# Recognition of a DUF6894 Domain by a Helical Minibinder

A surface that mixes hydrocarbon with charge poses a double problem: a partner must cover the nonpolar patch while compensating nearby polar groups for the water they lose. The DUF6894 domain-containing protein from Alphaproteobacteria presented such a site, with aliphatic side chains between a helix and strands, bordered by polar and charged residues.

Target sequence: MAQYFLHVHNGTGFTRDEEGQDFADLTAARIGAIDGIRSILSEEVRSGALDLAGQVEVTDAAGHIALTLPFEEAVEIHRRSTTIEESL

Starting 87-residue minibinder: QSKKEKLEKKAQELLTGSTFRRAAIFKEMGPEFPGNEAMEVLYRLNKAAKKLEARGETEKAKEIREKHRKAQDEIIDEFLEFAAKKQ

Folding the sequences together gives this model.
């Protein structure tokens, strides 16, 4: 178990995680960050917008950066076209 | 009234919500709302109070905790005022 702080940069500013959270390891903290980003983006989509600018900055209790996770890495954006070039 | 209740609930979530919930609210409000700066004030006050408590300066820590509570009220008022103007 290790304590990590999941701070958010989202284009309009920095939202500090004052409380932190206990995770089994950094991989678990990364999963938590992904879930948090998806929560932010899902709320924005309900209002008709989707801006992928931003990242989560994961730090330990000493303030050392352990991971930086861009919002765009938390989702996959698929745009399908009805026009497809074929090589036959 | 229903709109007012929804705004007041959202305002309370700035204080009691998760970091990600607060970030979502600030993203919705946009860059003209100075919420991140206001939350930074709360962070500094809380940190100062904790430092005083660790040193055994309980009465000084109480003074800082009262300033923290007043700053929370100010953030709520600022949010509600901003949200009303955004309409």
């Amino acid at each position: 178990m290790a304590q990590y702080f999941l701070h958010v940069h989202n284009g309009t500013g920095f939202t500090r995680d004052e409380e932190g959270q206990d995770f089994a390891d950094l991989t678990a903290a990364r999963i938590g960050a992904i879930d948090g980003i998806r929560s932010i983006l899902s709320e924005e989509v309900r209002s008709g917008a989707l801006d992928l600018a931003g990242q989560v900055e994961v730090t330990d209790a000493a303030g050392h950066i352990a991971l930086t996770l861009p919002f765009e890495e938390a989702v996959e954006i698929h745009r399908r076209s009805t026009t497809i070039e074929e090589s036959l | 009234q229903s709109k007012k209740e929804k705004l007041e609930k959202k305002a309370q979530e700035l204080l009691t919500g998760s970091t990600f919930r607060r970030a979502a609210i600030f993203k919705e409000m946009g860059p003209e709302f100075p919420g991140n700066e206001a939350m930074e004030v709360l962070y500094r006050l809380n940190k100062a109070a904790k430092k005083l408590e660790a040193r055994g300066e309980t009465e000084k820590a109480k003074e800082i905790r009262e300033k923290h509570r007043k700053a929370q009220d100010e953030i709520i008022d600022e949010f509600l005022e901003f949200a009303a103007k955004k309409q």

All structures, and all verdicts on whether binding rose or fell, were computed rather than measured.

Initially, binder helix 2 set F20 against target L6, V8, G36, I40 and V56, while helix 3 reached target G13, T15, R16 and E18. Each variant was built on the template, the best design so far, and compared with it. Substitutions always refer to the binder.

## 1. A23H/G30Y/N36L/E40Y

A23H/G30Y/N36L/E40Y was predicted to weaken binding greatly, and no reliable pose emerged. Binder A23 had fitted against target V8, T15 and I40, where histidine may have lacked room. Leucine also could not keep the hydrogen bond to target T15, nor tyrosine the salt bridge to target R16.

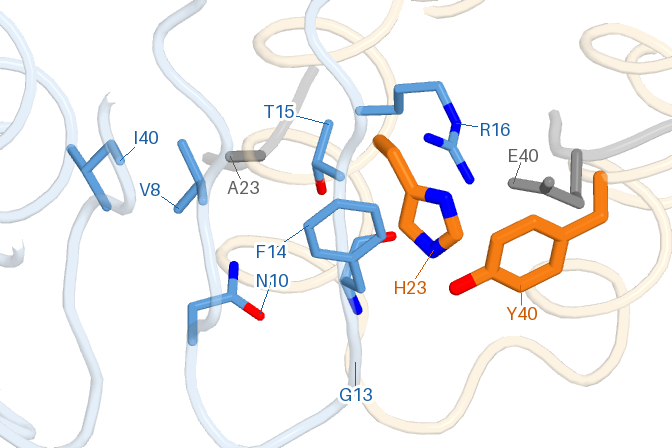
A23H and E40Y overlaid on the template pose near target V8, T15, R16 and I40, with old side chains gray, new ones orange and target residues blue. Here and below, any dashes link polar atoms that lie close in one sampled model; the text follows the consensus of the predictions, so the two can differ.

## 2. T19S/N36Q/A38K/Y43H

With T19S/N36Q/A38K/Y43H, the modelled interaction became much weaker. Binder T19 had touched target T15 and D17, N36 had hydrogen-bonded to target T15, and Y43 had rested on target R16 and E18. Their replacements remained able to form hydrogen bonds, and without a dependable structure the cause was unclear.

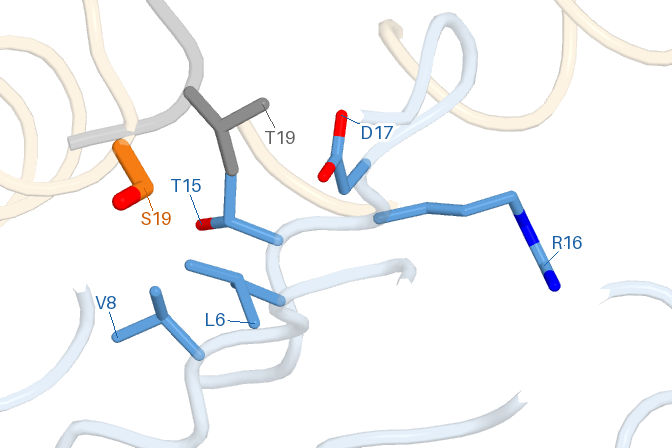
T19S superimposed on the template pose beside target T15 and D17.

## 3. F20M/R22Y/P31N

F20M/R22Y/P31N was expected to reduce affinity sharply. The binder could not be placed with confidence. Flexible methionine may have filled the aliphatic patch less well than a phenyl ring, while R22Y removed the group that had hydrogen-bonded to the backbone of target R16.

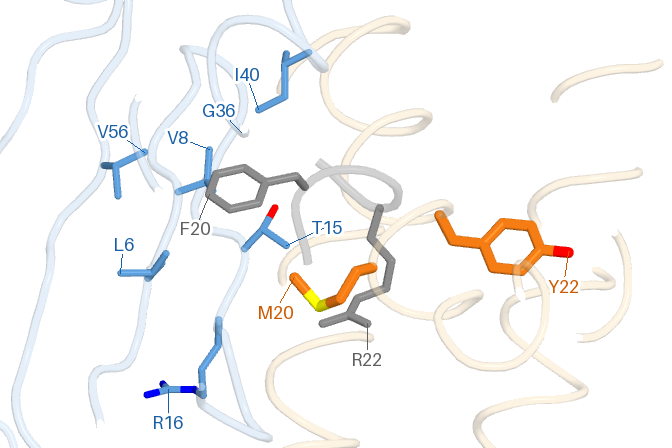
F20M and R22Y laid onto the template pose among target L6, V8, R16 and I40.

## 4. F20I/R22H/E40M/L42V

F20I/R22H/E40M/L42V was predicted to be severely damaging, and left the binding geometry uncertain. Isoleucine offered the target's nonpolar patch a smaller, branched shape. Histidine shortened the reach toward the backbone of target R16, and neutral methionine could not pair with that residue's charge.

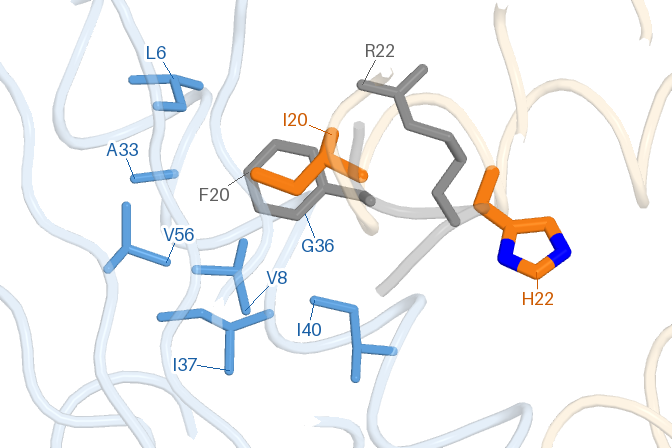
F20I and R22H with target L6, V8, I37 and I40.

## 5. R22H/A23T/F26I/Y43W

Predicted binding was greatly impaired by R22H/A23T/F26I/Y43W, and the starting design remained the template. No convincing complex was obtained. Threonine may have crowded target V8 and T15, or the larger indole may have fitted poorly against target R16 and E18.

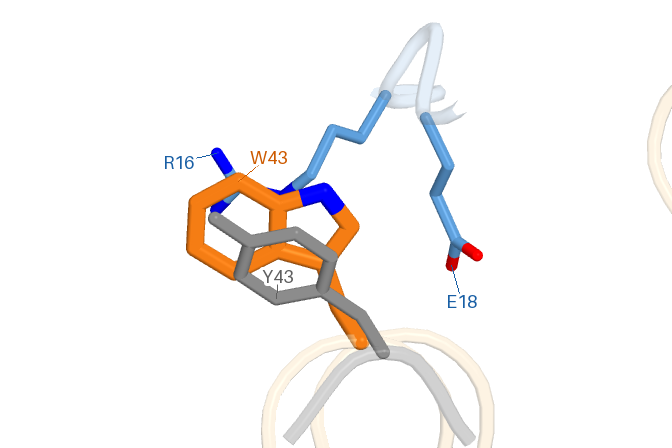
Y43W overlaid on the template pose beside target R16 and E18.

## 6. T19A/N36Q/Y43H/D73K

T19A/N36Q/Y43H/D73K was predicted to strengthen binding and became the template. Binder Q36, one methylene longer than asparagine, kept the hydrogen bond to target T15, added one to T12 and lay along T12, G13 and F14. Binder H43 preserved tyrosine's packing and gained a hydrogen bond to target E18.

These gains plausibly outweighed the hydrogen bond to target D17 lost through T19A; binder K73 made no lasting contact. Elsewhere, binder A24 and K27 drew away from target I40, and K27 gained a salt bridge to target D51. Since variant 2 also carried N36Q/Y43H, that pair's value evidently depended on its companions.

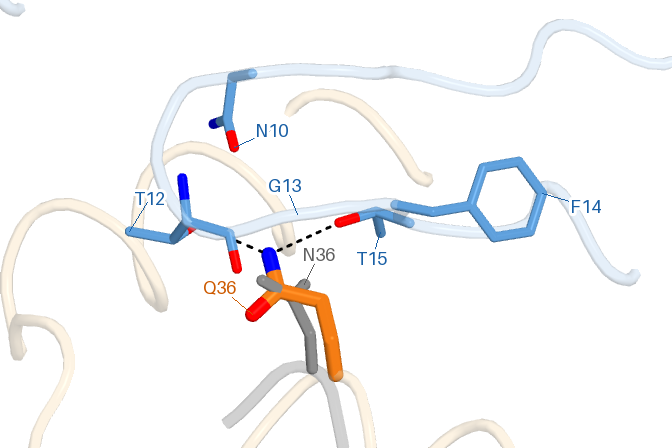
N36Q beside target N10, T12, G13, F14 and T15.

## 7. A19S/F20L/K27F

A large loss of affinity was expected for A19S/F20L/K27F, which yielded no trustworthy pose. Binder K27 had paired with target E44 and D51, carboxylates that phenylalanine could not neutralize. F20L simultaneously withdrew the ring from the nonpolar patch.

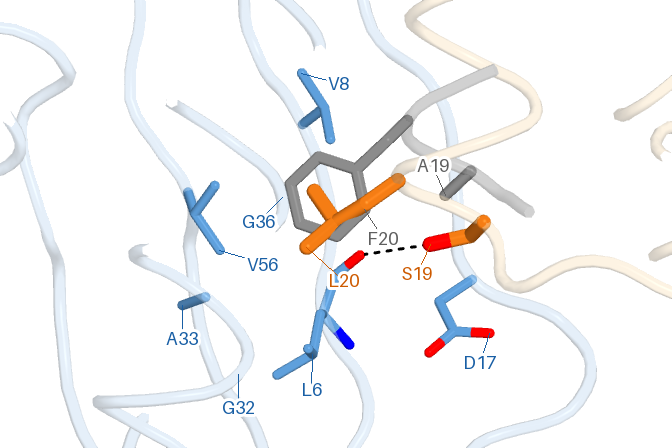
F20L and A19S with target L6, V8, D17 and V56.

## 8. Q1M/L15F/A38K/F82Y

The modelled interaction grew stronger with Q1M/L15F/A38K/F82Y, and all four substitutions were carried forward. None of these positions touched the target consistently before or after, so contacts did not explain the gain. The acceptance of A38K here cast some suspicion on T19S in variant 2.

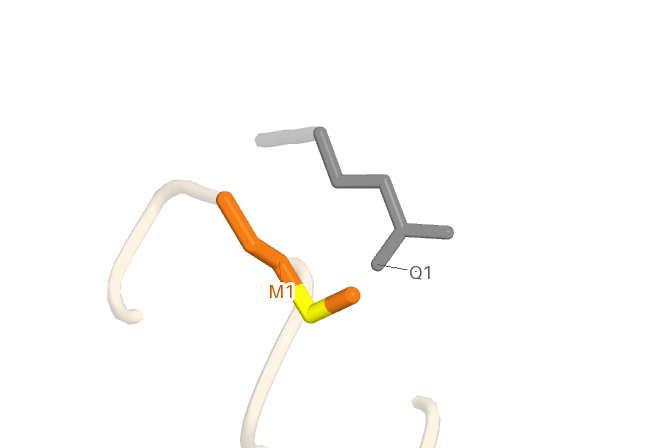
Q1M, with no target residue near enough to be drawn.

## 9. R22S/K27M/P31Q/H43L

R22S/K27M/P31Q/H43L was predicted to impair binding severely. The docking was unresolved, but the substitutions removed groups that had bonded to the target's R16 backbone and its E44, D51 and E18. Methionine and leucine were probably poor partners for those acidic residues.

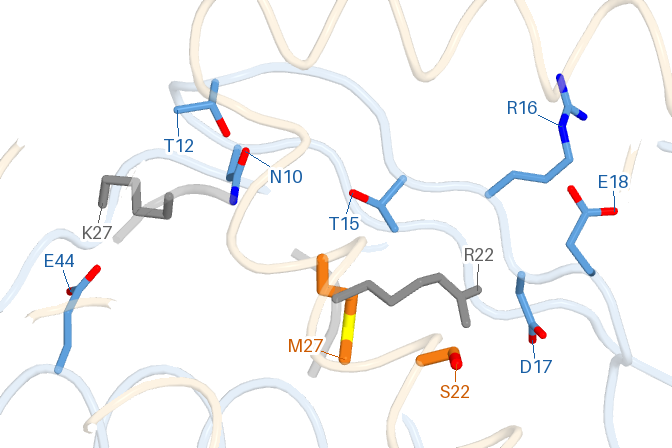
K27M and R22S placed on the template pose near target T12, R16 and E44.

## 10. M1Q/K3S/H43F/R44E

M1Q/K3S/H43F/R44E made the modelled interaction far weaker. Phenylalanine still touched target E18, but lost histidine's hydrogen bond to it and the packing against target R16. Binder Q36 also disengaged from target T12 and G13. A new salt bridge from binder E44 to target R16 apparently could not compensate.

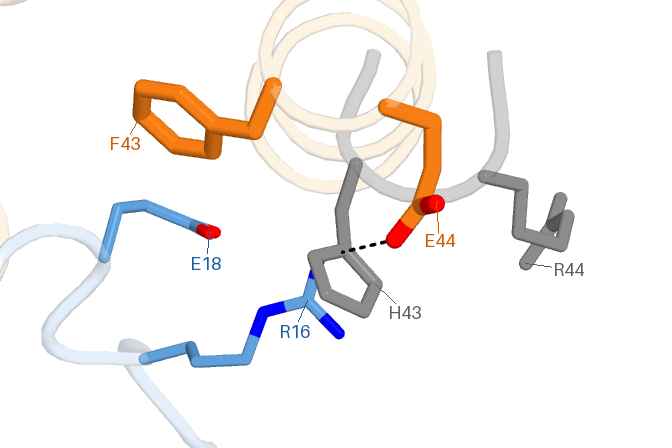
H43F and R44E beside target R16 and E18.

## 11. K3S/F26W/M29F

K3S/F26W/M29F was predicted to be advantageous and supplied the next template. Binder W26 only grazed target T12 and T15, much as phenylalanine had grazed T12, while positions 3 and 29 still lacked steady contacts. However, binder R22 now packed against target T15, and binder K27 and P31 against target T12. The larger aromatics may have helped indirectly by positioning their neighbours.

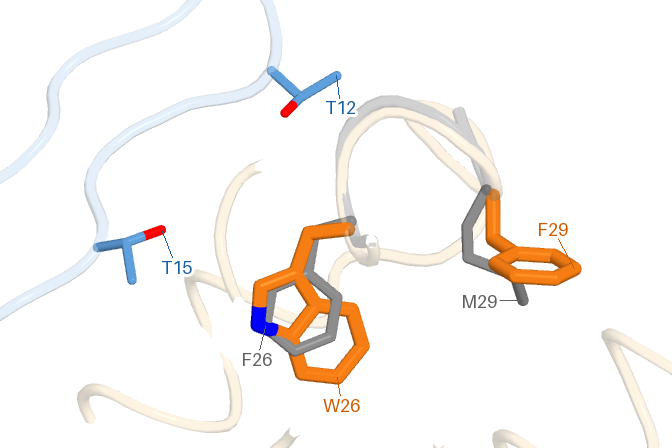
F26W and M29F with target T12 and T15.

## 12. A23L/P31A/Q36R

Affinity was expected to fall steeply with A23L/P31A/Q36R. Binder Q36 had hydrogen-bonded to target N10, T12, T15 and the G13 backbone; arginine kept only the bond to T12. Alanine lost proline's contact with target T12, and binder K27 lost its salt bridges. Binder L23 reached target I40 and binder G17 formed backbone hydrogen bonds with target E18 and E19, suggesting a shifted, less favorable fit.

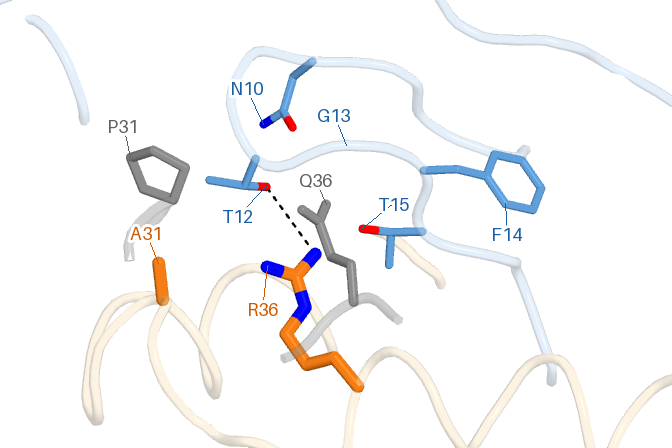
Q36R and P31A near target N10, T12, G13 and T15.

## 13. M1Q/A19T/W26F/H43Y

M1Q/A19T/W26F/H43Y, which restored four starting residues, was predicted to weaken binding greatly. Threonine recovered its hydrogen bond to target D17, but tyrosine lacked histidine's bond to target E18. Binder Q36 lost its bonds to target N10 and G13, and binder R22 its packing on target T15. Together, those interactions may have mattered more than the one regained.

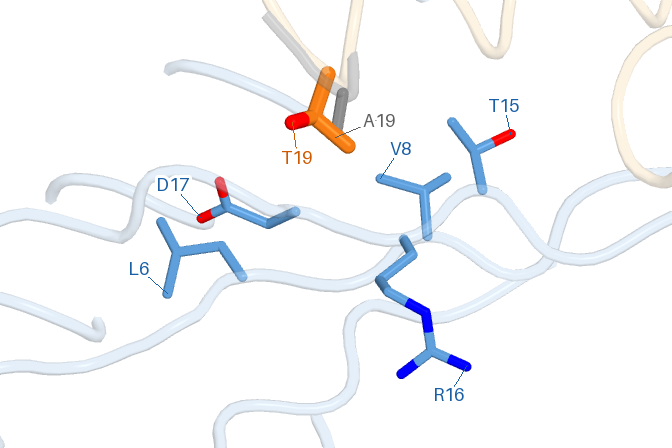
A19T beside target T15, R16 and D17.

## 14. A19R/F20L/A24V

For A19R/F20L/A24V, the modelled interaction was much weaker and the pose indeterminate. Arginine might have complemented target D17, which alanine had touched, but its bulk may have been hard to accommodate. The accompanying loss of the phenyl ring offered another explanation.

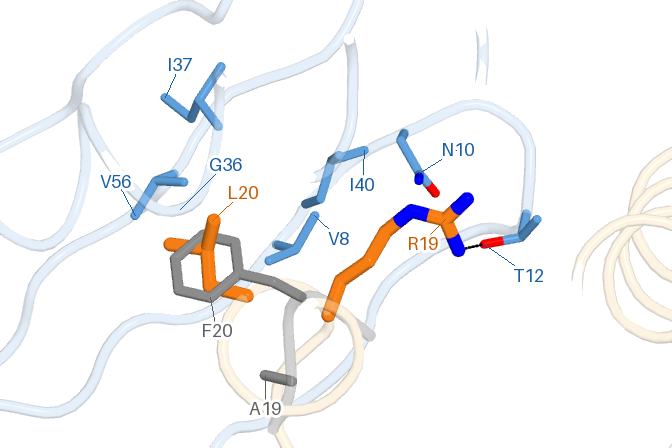
F20L and A19R with target V8, N10, I40 and V56.

## 15. F20D/A24I/P31I/E40R

F20D/A24I/P31I/E40R was predicted to be highly damaging, with no credible bound arrangement. In the former pose, aspartate would have brought a charge into the aliphatic patch, and arginine would have faced the like charge of target R16.

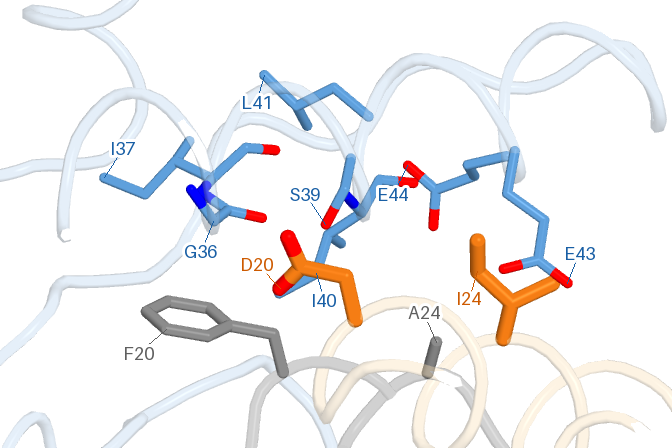
F20D and A24I overlaid on the template pose near target G36, I37, I40 and E44.

## 16. F20I/R22P/E40G

F20I/R22P/E40G was expected to reduce affinity drastically, and its placement remained uncertain. It removed the phenyl ring along with side chains that had bonded to target R16. Proline and glycine may also have destabilized their helices.

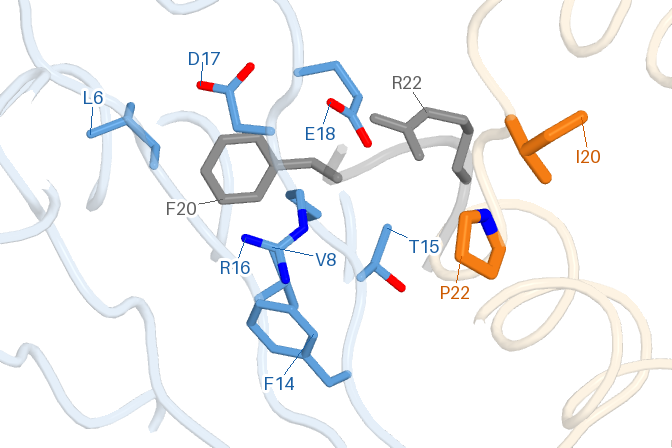
F20I and R22P superimposed on the template pose near target L6, V8, T15 and R16.

## What the predictions favored

The best design was variant 11, predicted to bind far more strongly than the start through a confidently modelled interface. It combined T19A/N36Q/Y43H/D73K, Q1M/L15F/A38K/F82Y and K3S/F26W/M29F.

Final sequence: MSSKEKLEKKAQELFTGSAFRRAAIWKEFGPEFPGQEKMEVLHRLNKAAKKLEARGETEKAKEIREKHRKAQKEIIDEFLEYAAKKQ

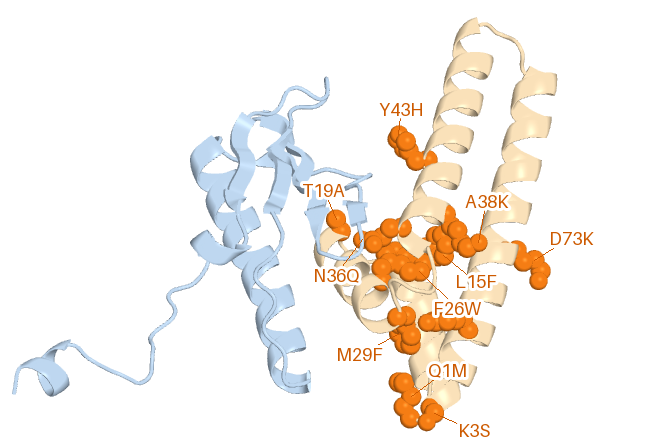
The final complex, with the target pale blue, the binder pale orange and side chains that differ from the start as orange spheres.

Because substitutions always came in groups, preferences at single positions remained inferences. On binder helix 2, the predictions favored an aromatic F20 against the target's aliphatic patch, flanked by small A19 and A23. Long, basic side chains suited the rim, with binder R22 reaching the backbone of target R16 and binder K27 pairing with target E44 and D51. Binder P31 rested on target T12, perhaps supported by binder W26 and F29.

On helix 3, they favored closely matched polar groups: the Q36 amide along target N10 to T15, acidic E40 opposite target R16, and H43 hydrogen-bonded to target E18. They disfavored designs with aliphatic or charged replacements for binder F20, extra bulk at 19 or 23, lost or reversed charges at 22, 27 and 40, or side chains unable to hydrogen-bond at 36 and 43.